Notebook on a minibinder for the carbon storage regulator of Streptomycetaceae

The target is the carbon storage regulator from Streptomycetaceae.

Target sequence: MTRLVGECEKGTCATLYRVEETGDLLVQGYDVADAGVVVGIEIPAGESVVRIPAEIIERYAREHLAR

Starting binder: SKKIAKRAKKRFERLASKEGLPGEFYAFEKDGKLIIVMTVGDIKIVLEIDEDTGEADVYLIMPKGASPLNAAELEILMTIVYLVIEEIKKAKSQ

A model of the two together, with the target as the first chain:
């Protein structure tokens, strides 16, 4: 698994990884407190929510998606 | 901001169609923020952008145990997030 991009907040890091065997992406984000509702959107019980710093997405897009 | 959301929706539909992936896109405004909700496959991203400051919060929503995630699906979502953030930054700098 290859680390692509990451950023840390107070000792905890949000990071994107690539699984080389499949090309899938693994997202390590920040837990969301009281994640039953996110910005007024109800989150089903069978789903999980992570917060991703926008900078990680911007860096990934700039490096891997912009052409 | 409504123009930005409309352009983003067209780009999302184009990318999803190109990959043959079904998806949903909708946007609304609440409390001075532009909210964009996008789904591709089982992956959902909620993008919340303060229209005055350009500050963005991104929430990834997925089924429990659905990791690692399909790159084609997630990359469509991330491309749109990037595009919207950049358009808002450009609009504020003018």
């Amino acid at each position: 698994m290859t680390r692509l991009v990451g950023e840390c907040e107070k000792g905890t890091c949000a990071t994107l990884y690539r699984v080389e065997e499949t090309g899938d992406l693994l997202v390590q984000g920040y837990d969301v407190a009281d994640a039953g509702v996110v910005v007024g959107i109800e989150i089903p019980a069978g789903e999980s929510v992570v917060r991703i710093p926008a900078e990680i997405i911007e860096r990934y897009a700039r490096e891997h998606l912009a052409r | 901001s409504k123009k930005i959301a409309k352009r983003a929706k067209k780009r999302f539909e184009r990318l999803a169609s190109k990959e043959g992936l079904p998806g949903e896109f909708y946007a609304f405004e609440k409390d001075g923020k532009l909210i964009i909700v996008m789904t591709v496959g089982d992956i959902k991203i909620v993008l919340e952008i303060d229209e005055d400051t350009g500050e963005a919060d991104v929430y990834l929503i997925m089924p429990k145990g659905a990791s690692p995630l399909n790159a084609a699906e997630l990359e469509i979502l991330m491309t749109i997030v990037y595009l919207v953030i950049e358009e808002i930054k450009k609009a504020k700098s003018q």

The structures here are computed, and so are the outcomes: each is a forecast of how binding would change, not a laboratory measurement.

Trial 1 made four substitutions in the starting binder: V58->L in strand 4, P68->L and N70->I in the loop after it, and L74->P in helix 2. The modelled interaction got much weaker, so the starting binder remained the current lead. V58 had touched the target's A54 and I57; L58 kept only its backbone hydrogen bond with I52. L68 lost P68's contacts with V19 and L26, while I70 gained V27. P74 still met L25, but proline fits poorly within a helix, which may have contributed.

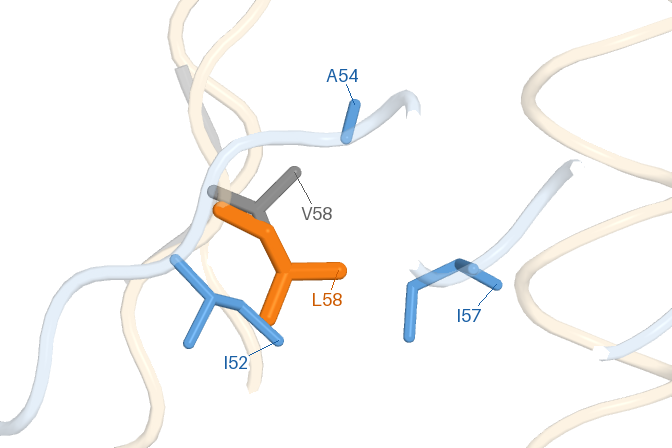
Binder V58->L near target I52, A54 and I57, with the old side chain gray, the new one orange and the target's residues blue. Throughout, dashed lines are the polar contacts of just the one model drawn; some don't hold up in repeat predictions, and the text doesn't count them.

Trial 2 combined L60->F in strand 4 with L74->I in helix 2. The modelled interaction got weaker, and the lead was kept. L60 had rested against the target's V27, V50 and I52. F60 held V27 and I52, reached I57 and kept the backbone hydrogen bond with V50, but its side chain no longer met V50. I74 still touched L25. The larger aromatic ring may suit this spot less well, though the two substitutions were not separated.

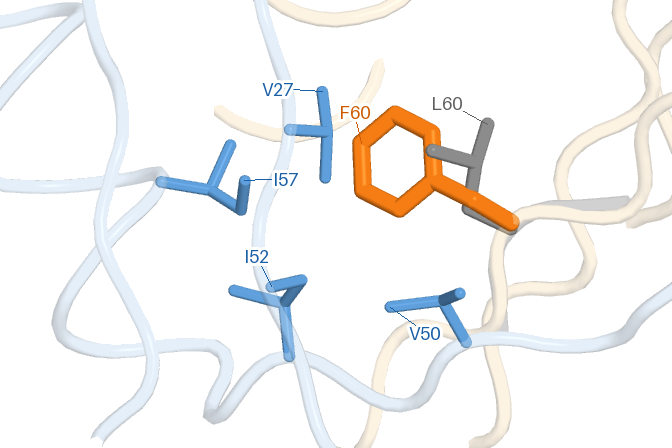
Binder L60->F beside target V27, V50, I52 and I57.

Trial 3 paired E48->F in strand 3 with E75->D in helix 2. The modelled interaction got stronger, and this design became the current lead. Residue 48 faced the target's V39 before and after; a hydrophobic phenylalanine probably suits that valine better than a charged glutamate. D75 gave up the salt bridge E75 had made with R18, yet kept a hydrogen bond to Y60 and contact with Y60 and L65. How much each substitution contributed is unknown.

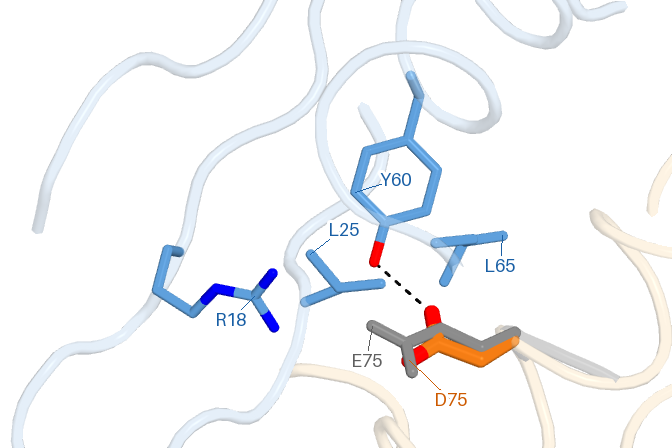
Binder E75->D with target R18, L25, Y60 and L65.

Trial 4 tested D42->N in a loop, V46->E in strand 3, P68->H in the later loop and Y82->G in helix 2. The modelled interaction got much weaker, and the lead did not change. Y82 had covered the target's E58 and A61, whereas G82 made only faint contact with I57 and R67. E46 lost most of V46's hold on V39. H68 kept V19 and L26 and added D24, and N42 lost a slight contact with E47. Glycine's lack of a side chain probably left a gap, but the trial cannot assign the blame.

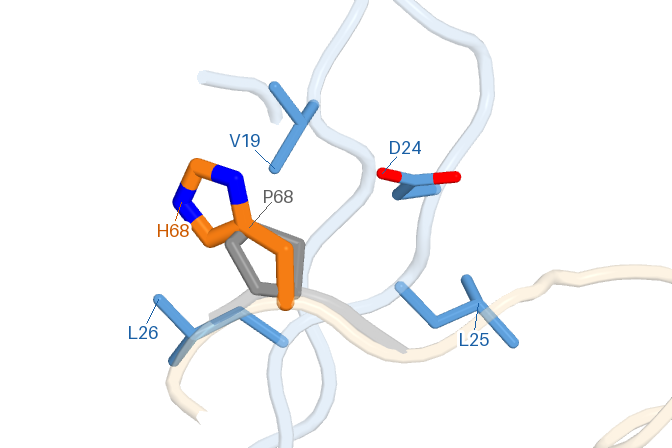
Binder P68->H near target V19, D24, L25 and L26.

Trial 5 brought in K44->R in strand 3, P68->T in the loop, and T79->L and L83->R in helix 2. The modelled interaction got stronger, and all four substitutions were carried forward. L79 settled against the target's L65, which T79 had only grazed, a plausible gain from matching one hydrophobic side chain with another. T68 kept V19 but lost L26. R44 stayed lightly in touch with I41 and added E42, while R83 made slight contact with A66.

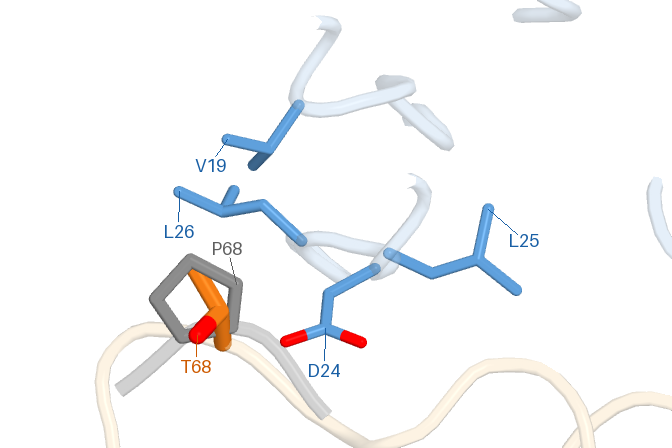
Binder P68->T near target V19, D24, L25 and L26.

Trial 6 changed L60->S in strand 4 and A71->V in helix 2. The modelled interaction got much weaker, and the lead stayed in place. L60 had met the target's V27, V50 and I52, and A71 had met L25. The new complex had no dependable predicted arrangement, so its contacts cannot be compared. A small polar serine is a likely poor match for three hydrophobic neighbours, but A71->V may also have mattered.

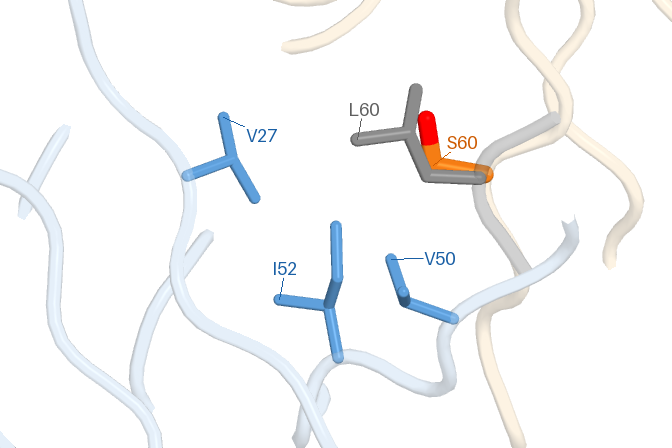
Binder L60->S with target V27, V50 and I52.

Trial 7 joined L60->F and P63->G in strand 4, S67->Y in the loop and Y82->R in helix 2. The modelled interaction got much weaker, and nothing was carried forward. F60 again exchanged side-chain contact with the target's V50 for I57. R82 kept A61 and R62 and gained a hydrogen bond to the backbone of R67, but lost E58. G63 no longer reached S48, and Y67 made only light contacts. Placing R82 beside R62 may have added charge repulsion.

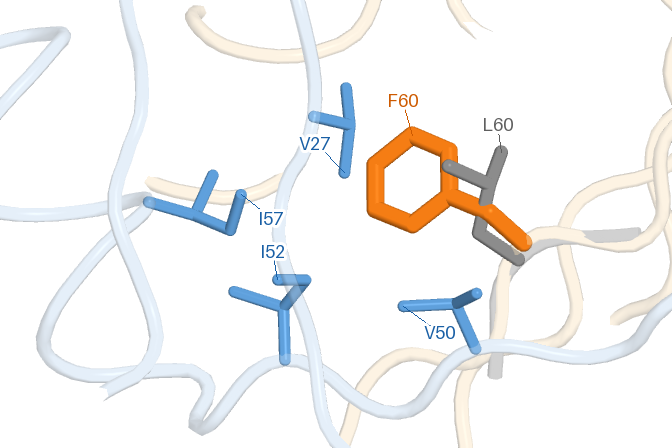
Binder L60->F with target V27, V50, I52 and I57.

Trial 8 tried D42->E in a loop and M78->R, R83->K and K89->R in helix 2. The modelled interaction became much weaker, leaving the lead unchanged. M78 had touched the target's L16, I57 and Y60; R78 kept Y60, gained L65 and lost the other two. R89 preserved the salt bridge with E58, E42 still grazed E47, and K83 lost R83's faint contact with A66. Putting a charge where methionine had met hydrophobic residues is a likely cost.

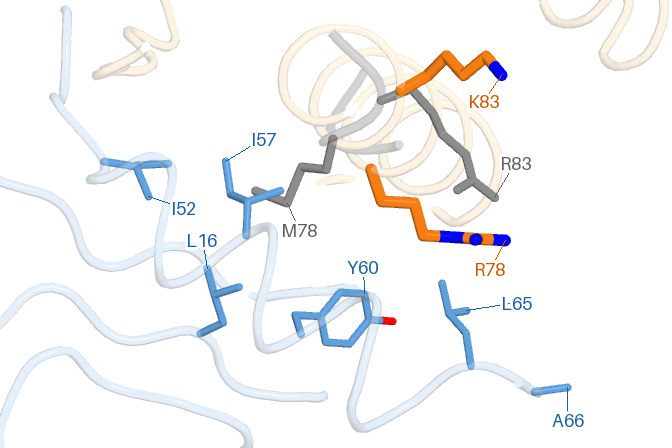
Binder M78->R and R83->K near target L16, I52, I57, Y60, L65 and A66.

Trial 9 introduced G23->S and F28->Y in strand 1, E51->L in a loop and N70->P in the loop before helix 2. The modelled interaction got stronger, and the design became the current lead. The contacts do not explain why. Residues 23, 28 and 51 had no steady target contact before or after, and residue 70 only brushed the target's D24 in both versions. Elsewhere, V46 even lost its contact with V39.

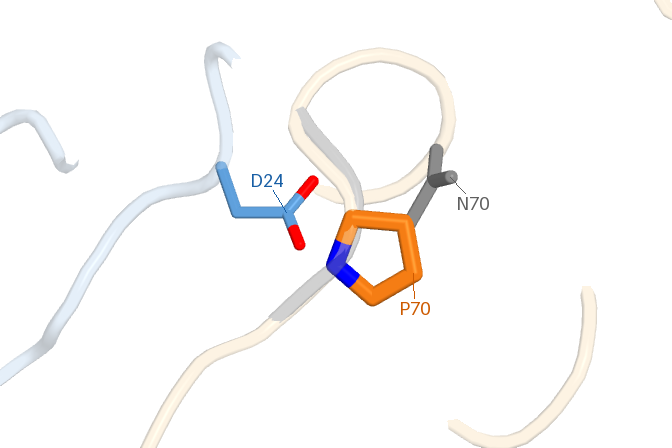
Binder N70->P beside target D24.

Trial 10 made V58->A and L60->P in strand 4, with Y82->F and I85->K in helix 2. The modelled interaction got much weaker, and the lead held. A58 kept the backbone hydrogen bond with the target's I52 but lost A54 and I57. P60 kept V50 and I52 but lost V27. F82 retained E58 and A61 and added R62 and A66, while K85 moved from E58 to A54. Proline is often awkward within a strand, a possible reason for the drop.

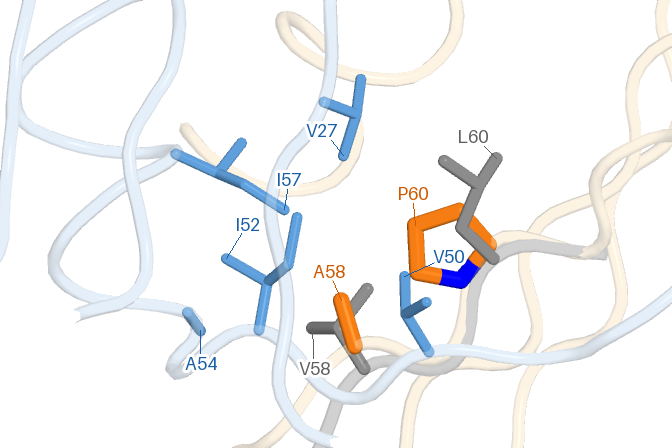
Binder L60->P and V58->A near target V27, V50, I52, A54 and I57.

Trial 11 put A56->I, L60->F and M62->I in strand 4 and L69->A in the loop. The modelled interaction got much weaker, so the lead was retained. I56 gained firmer contact with the target's A54, and A69 kept its backbone hydrogen bond with L25. Yet F60 and I62 both lost side-chain contact with V50 while keeping their backbone hydrogen bonds. Less hydrophobic cover over V50 may have weakened the fit.

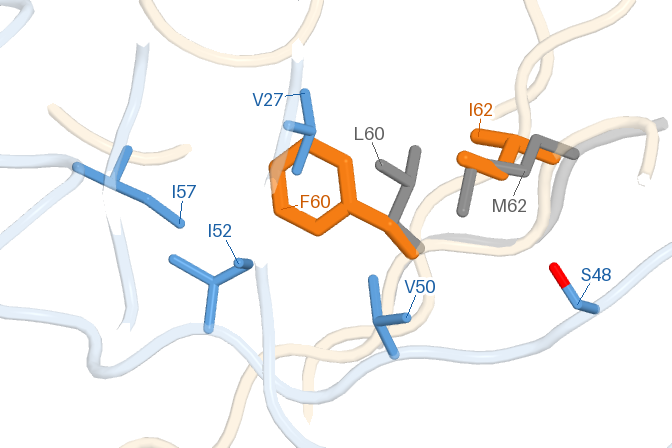
Binder L60->F and M62->I near target V27, S48, V50, I52 and I57.

Trial 12 altered L60->K and P63->R in strand 4, K64->G in the following loop and V81->Y in helix 2. The modelled interaction got much weaker, and the lead stood. L60 had met the target's V27, V50 and I52, K64 had hydrogen-bonded to the backbone of A45, and V81 had touched I57. No reliable arrangement was predicted for the new complex, so no new contacts can be read. A charged lysine among hydrophobic neighbours is one likely problem.

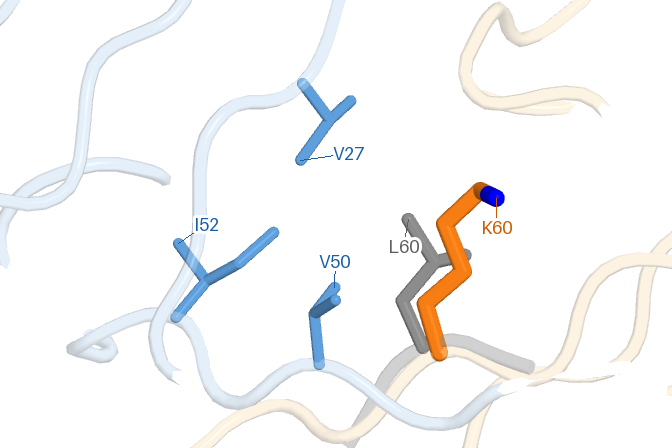
Binder L60->K with target V27, V50 and I52.

Trial 13 combined S67->K in the loop with R83->A in helix 2. The modelled interaction got weaker, and the lead was unchanged. K67 made only light contact with the target's L26 and V27, while A83 lost the slight touch R83 had made with A66. Nearby, I61 lost I43 and V49, and M62 lost V50. These losses fit the result, but do not show which substitution caused it.

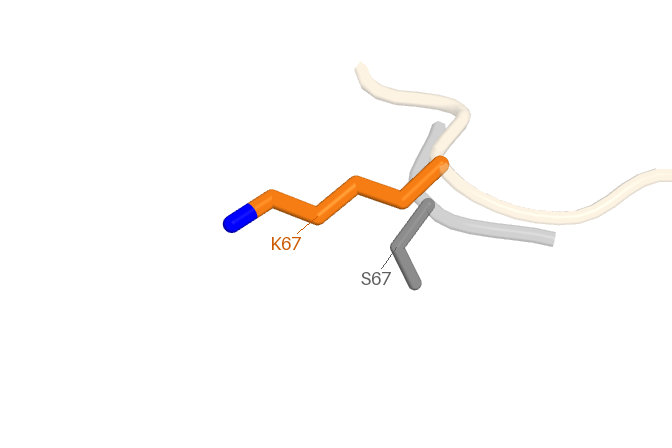
Binder S67->K, with no target residue close enough to be drawn.

Trial 14 tested V58->L and I61->W in strand 4, P70->A in the loop and E86->R in helix 2. The modelled interaction got much weaker, and the lead was kept. W61 retained the target's V49 and picked up V39 and I41, but lost I43 and E47. L58 lost A54 and I57, as in trial 1, though it now touched I52. A70 still brushed D24, and residue 86 had no steady contact either way. Tryptophan's bulk may have disturbed the fit.

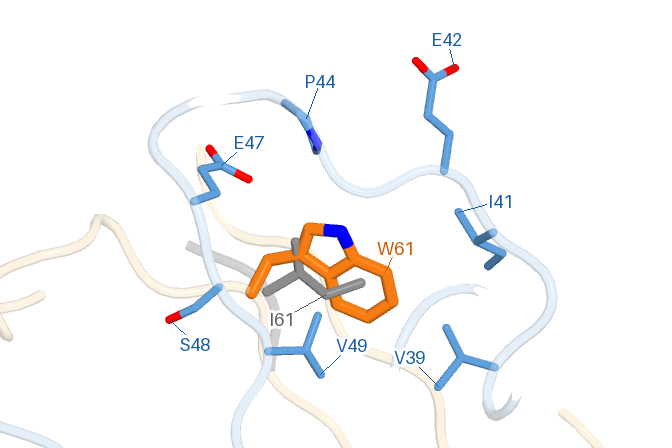
Binder I61->W near target V39, I41, E42, P44, E47, S48 and V49.

Trial 15 placed F48->W in strand 3, V58->S in strand 4, L69->M in the loop and E86->N in helix 2. The modelled interaction got much weaker, and the lead remained. W48 kept the target's V39 and added a hydrogen bond to its backbone; M69 gained V27. S58 added a side-chain hydrogen bond to the backbone of I52, but lost A54 and I57. N86 made no steady contact. Swapping hydrophobic valine for polar serine probably cost more than the extra hydrogen bond returned.

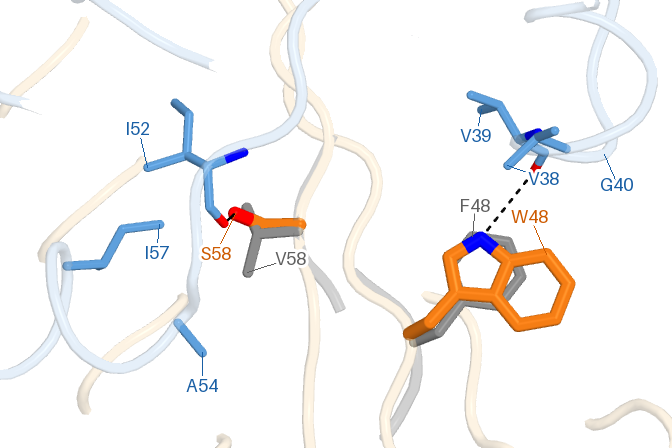
Binder V58->S and F48->W near target V38, V39, G40, I52, A54 and I57.

Trial 16 comprised V46->W in strand 3, L60->I in strand 4, and D75->I and E86->D in helix 2. The modelled interaction got much weaker, and the lead did not move. W46 gained firmer contact with the target's I41. I60 kept V27 and I52 but lost side-chain contact with V50. I75 still touched Y60 and L65, but its hydrocarbon side chain could not replace D75's hydrogen bond to Y60, a likely loss. D86 had no steady contact.

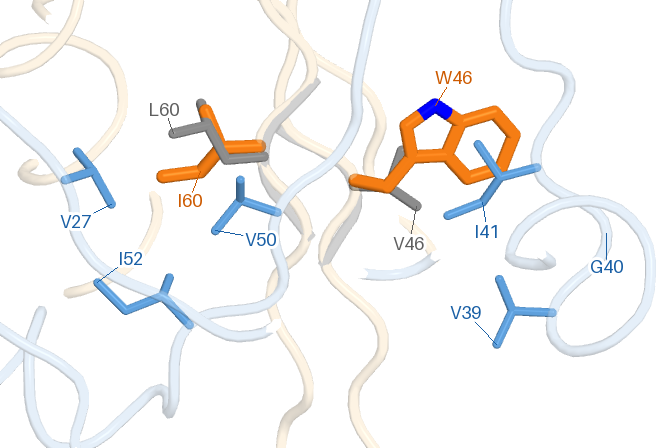
Binder L60->I and V46->W near target V27, V39, G40, I41, V50 and I52.

The best design overall was the one from trial 9, with a modelled interaction much stronger than the starting binder's. It carries E48->F, E75->D, K44->R, P68->T, T79->L, L83->R, G23->S, F28->Y, E51->L and N70->P.

Final binder: SKKIAKRAKKRFERLASKEGLPSEFYAYEKDGKLIIVMTVGDIRIVLFIDLDTGEADVYLIMPKGASTLPAAELDILMLIVYRVIEEIKKAKSQ

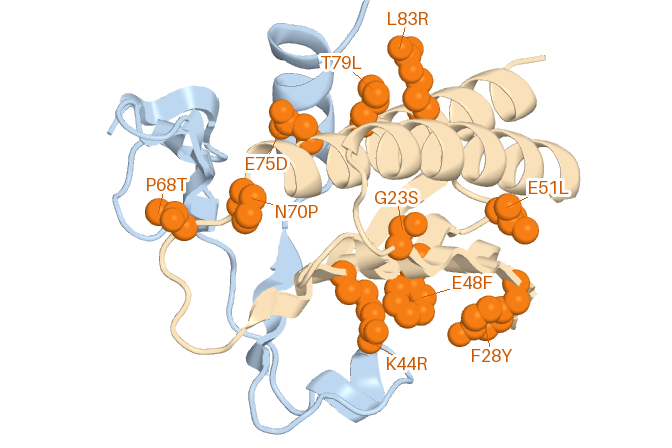
The whole final complex, with the target pale blue, the binder pale orange and the side chains that differ from the start shown as orange spheres.

What the predictions favor is a binder whose strand 4 lies along the target's strand residues 48 to 52, with hydrophobic side chains and backbone hydrogen bonds. Position 60 gives the most repeated lesson: leucine covers V27, V50 and I52, and every trial replacing it, with F, S, P, K or I, scored as weaker, though always alongside other substitutions. Valine at 58 likewise outlasted L, A and S. I61 and M62 are best kept on the thinner evidence of one trial each.

On helix 2, the predictions favor hydrophobic M78 and L79 facing I57, Y60 and L65, an acidic residue at 75 that can hydrogen-bond to Y60, and tyrosine at 82 against E58 and A61. K89 offers a salt bridge to E58. At 48, phenylalanine against V39 came with a gain, while tryptophan came with a loss.

The choices to avoid are polar or charged side chains at 60, a charge at 78, and the loss of valine's contacts at 58. Extra contacts alone are no guarantee, since several weaker designs had gained some. Because every trial combined substitutions, these remain leanings rather than proven rules for single positions.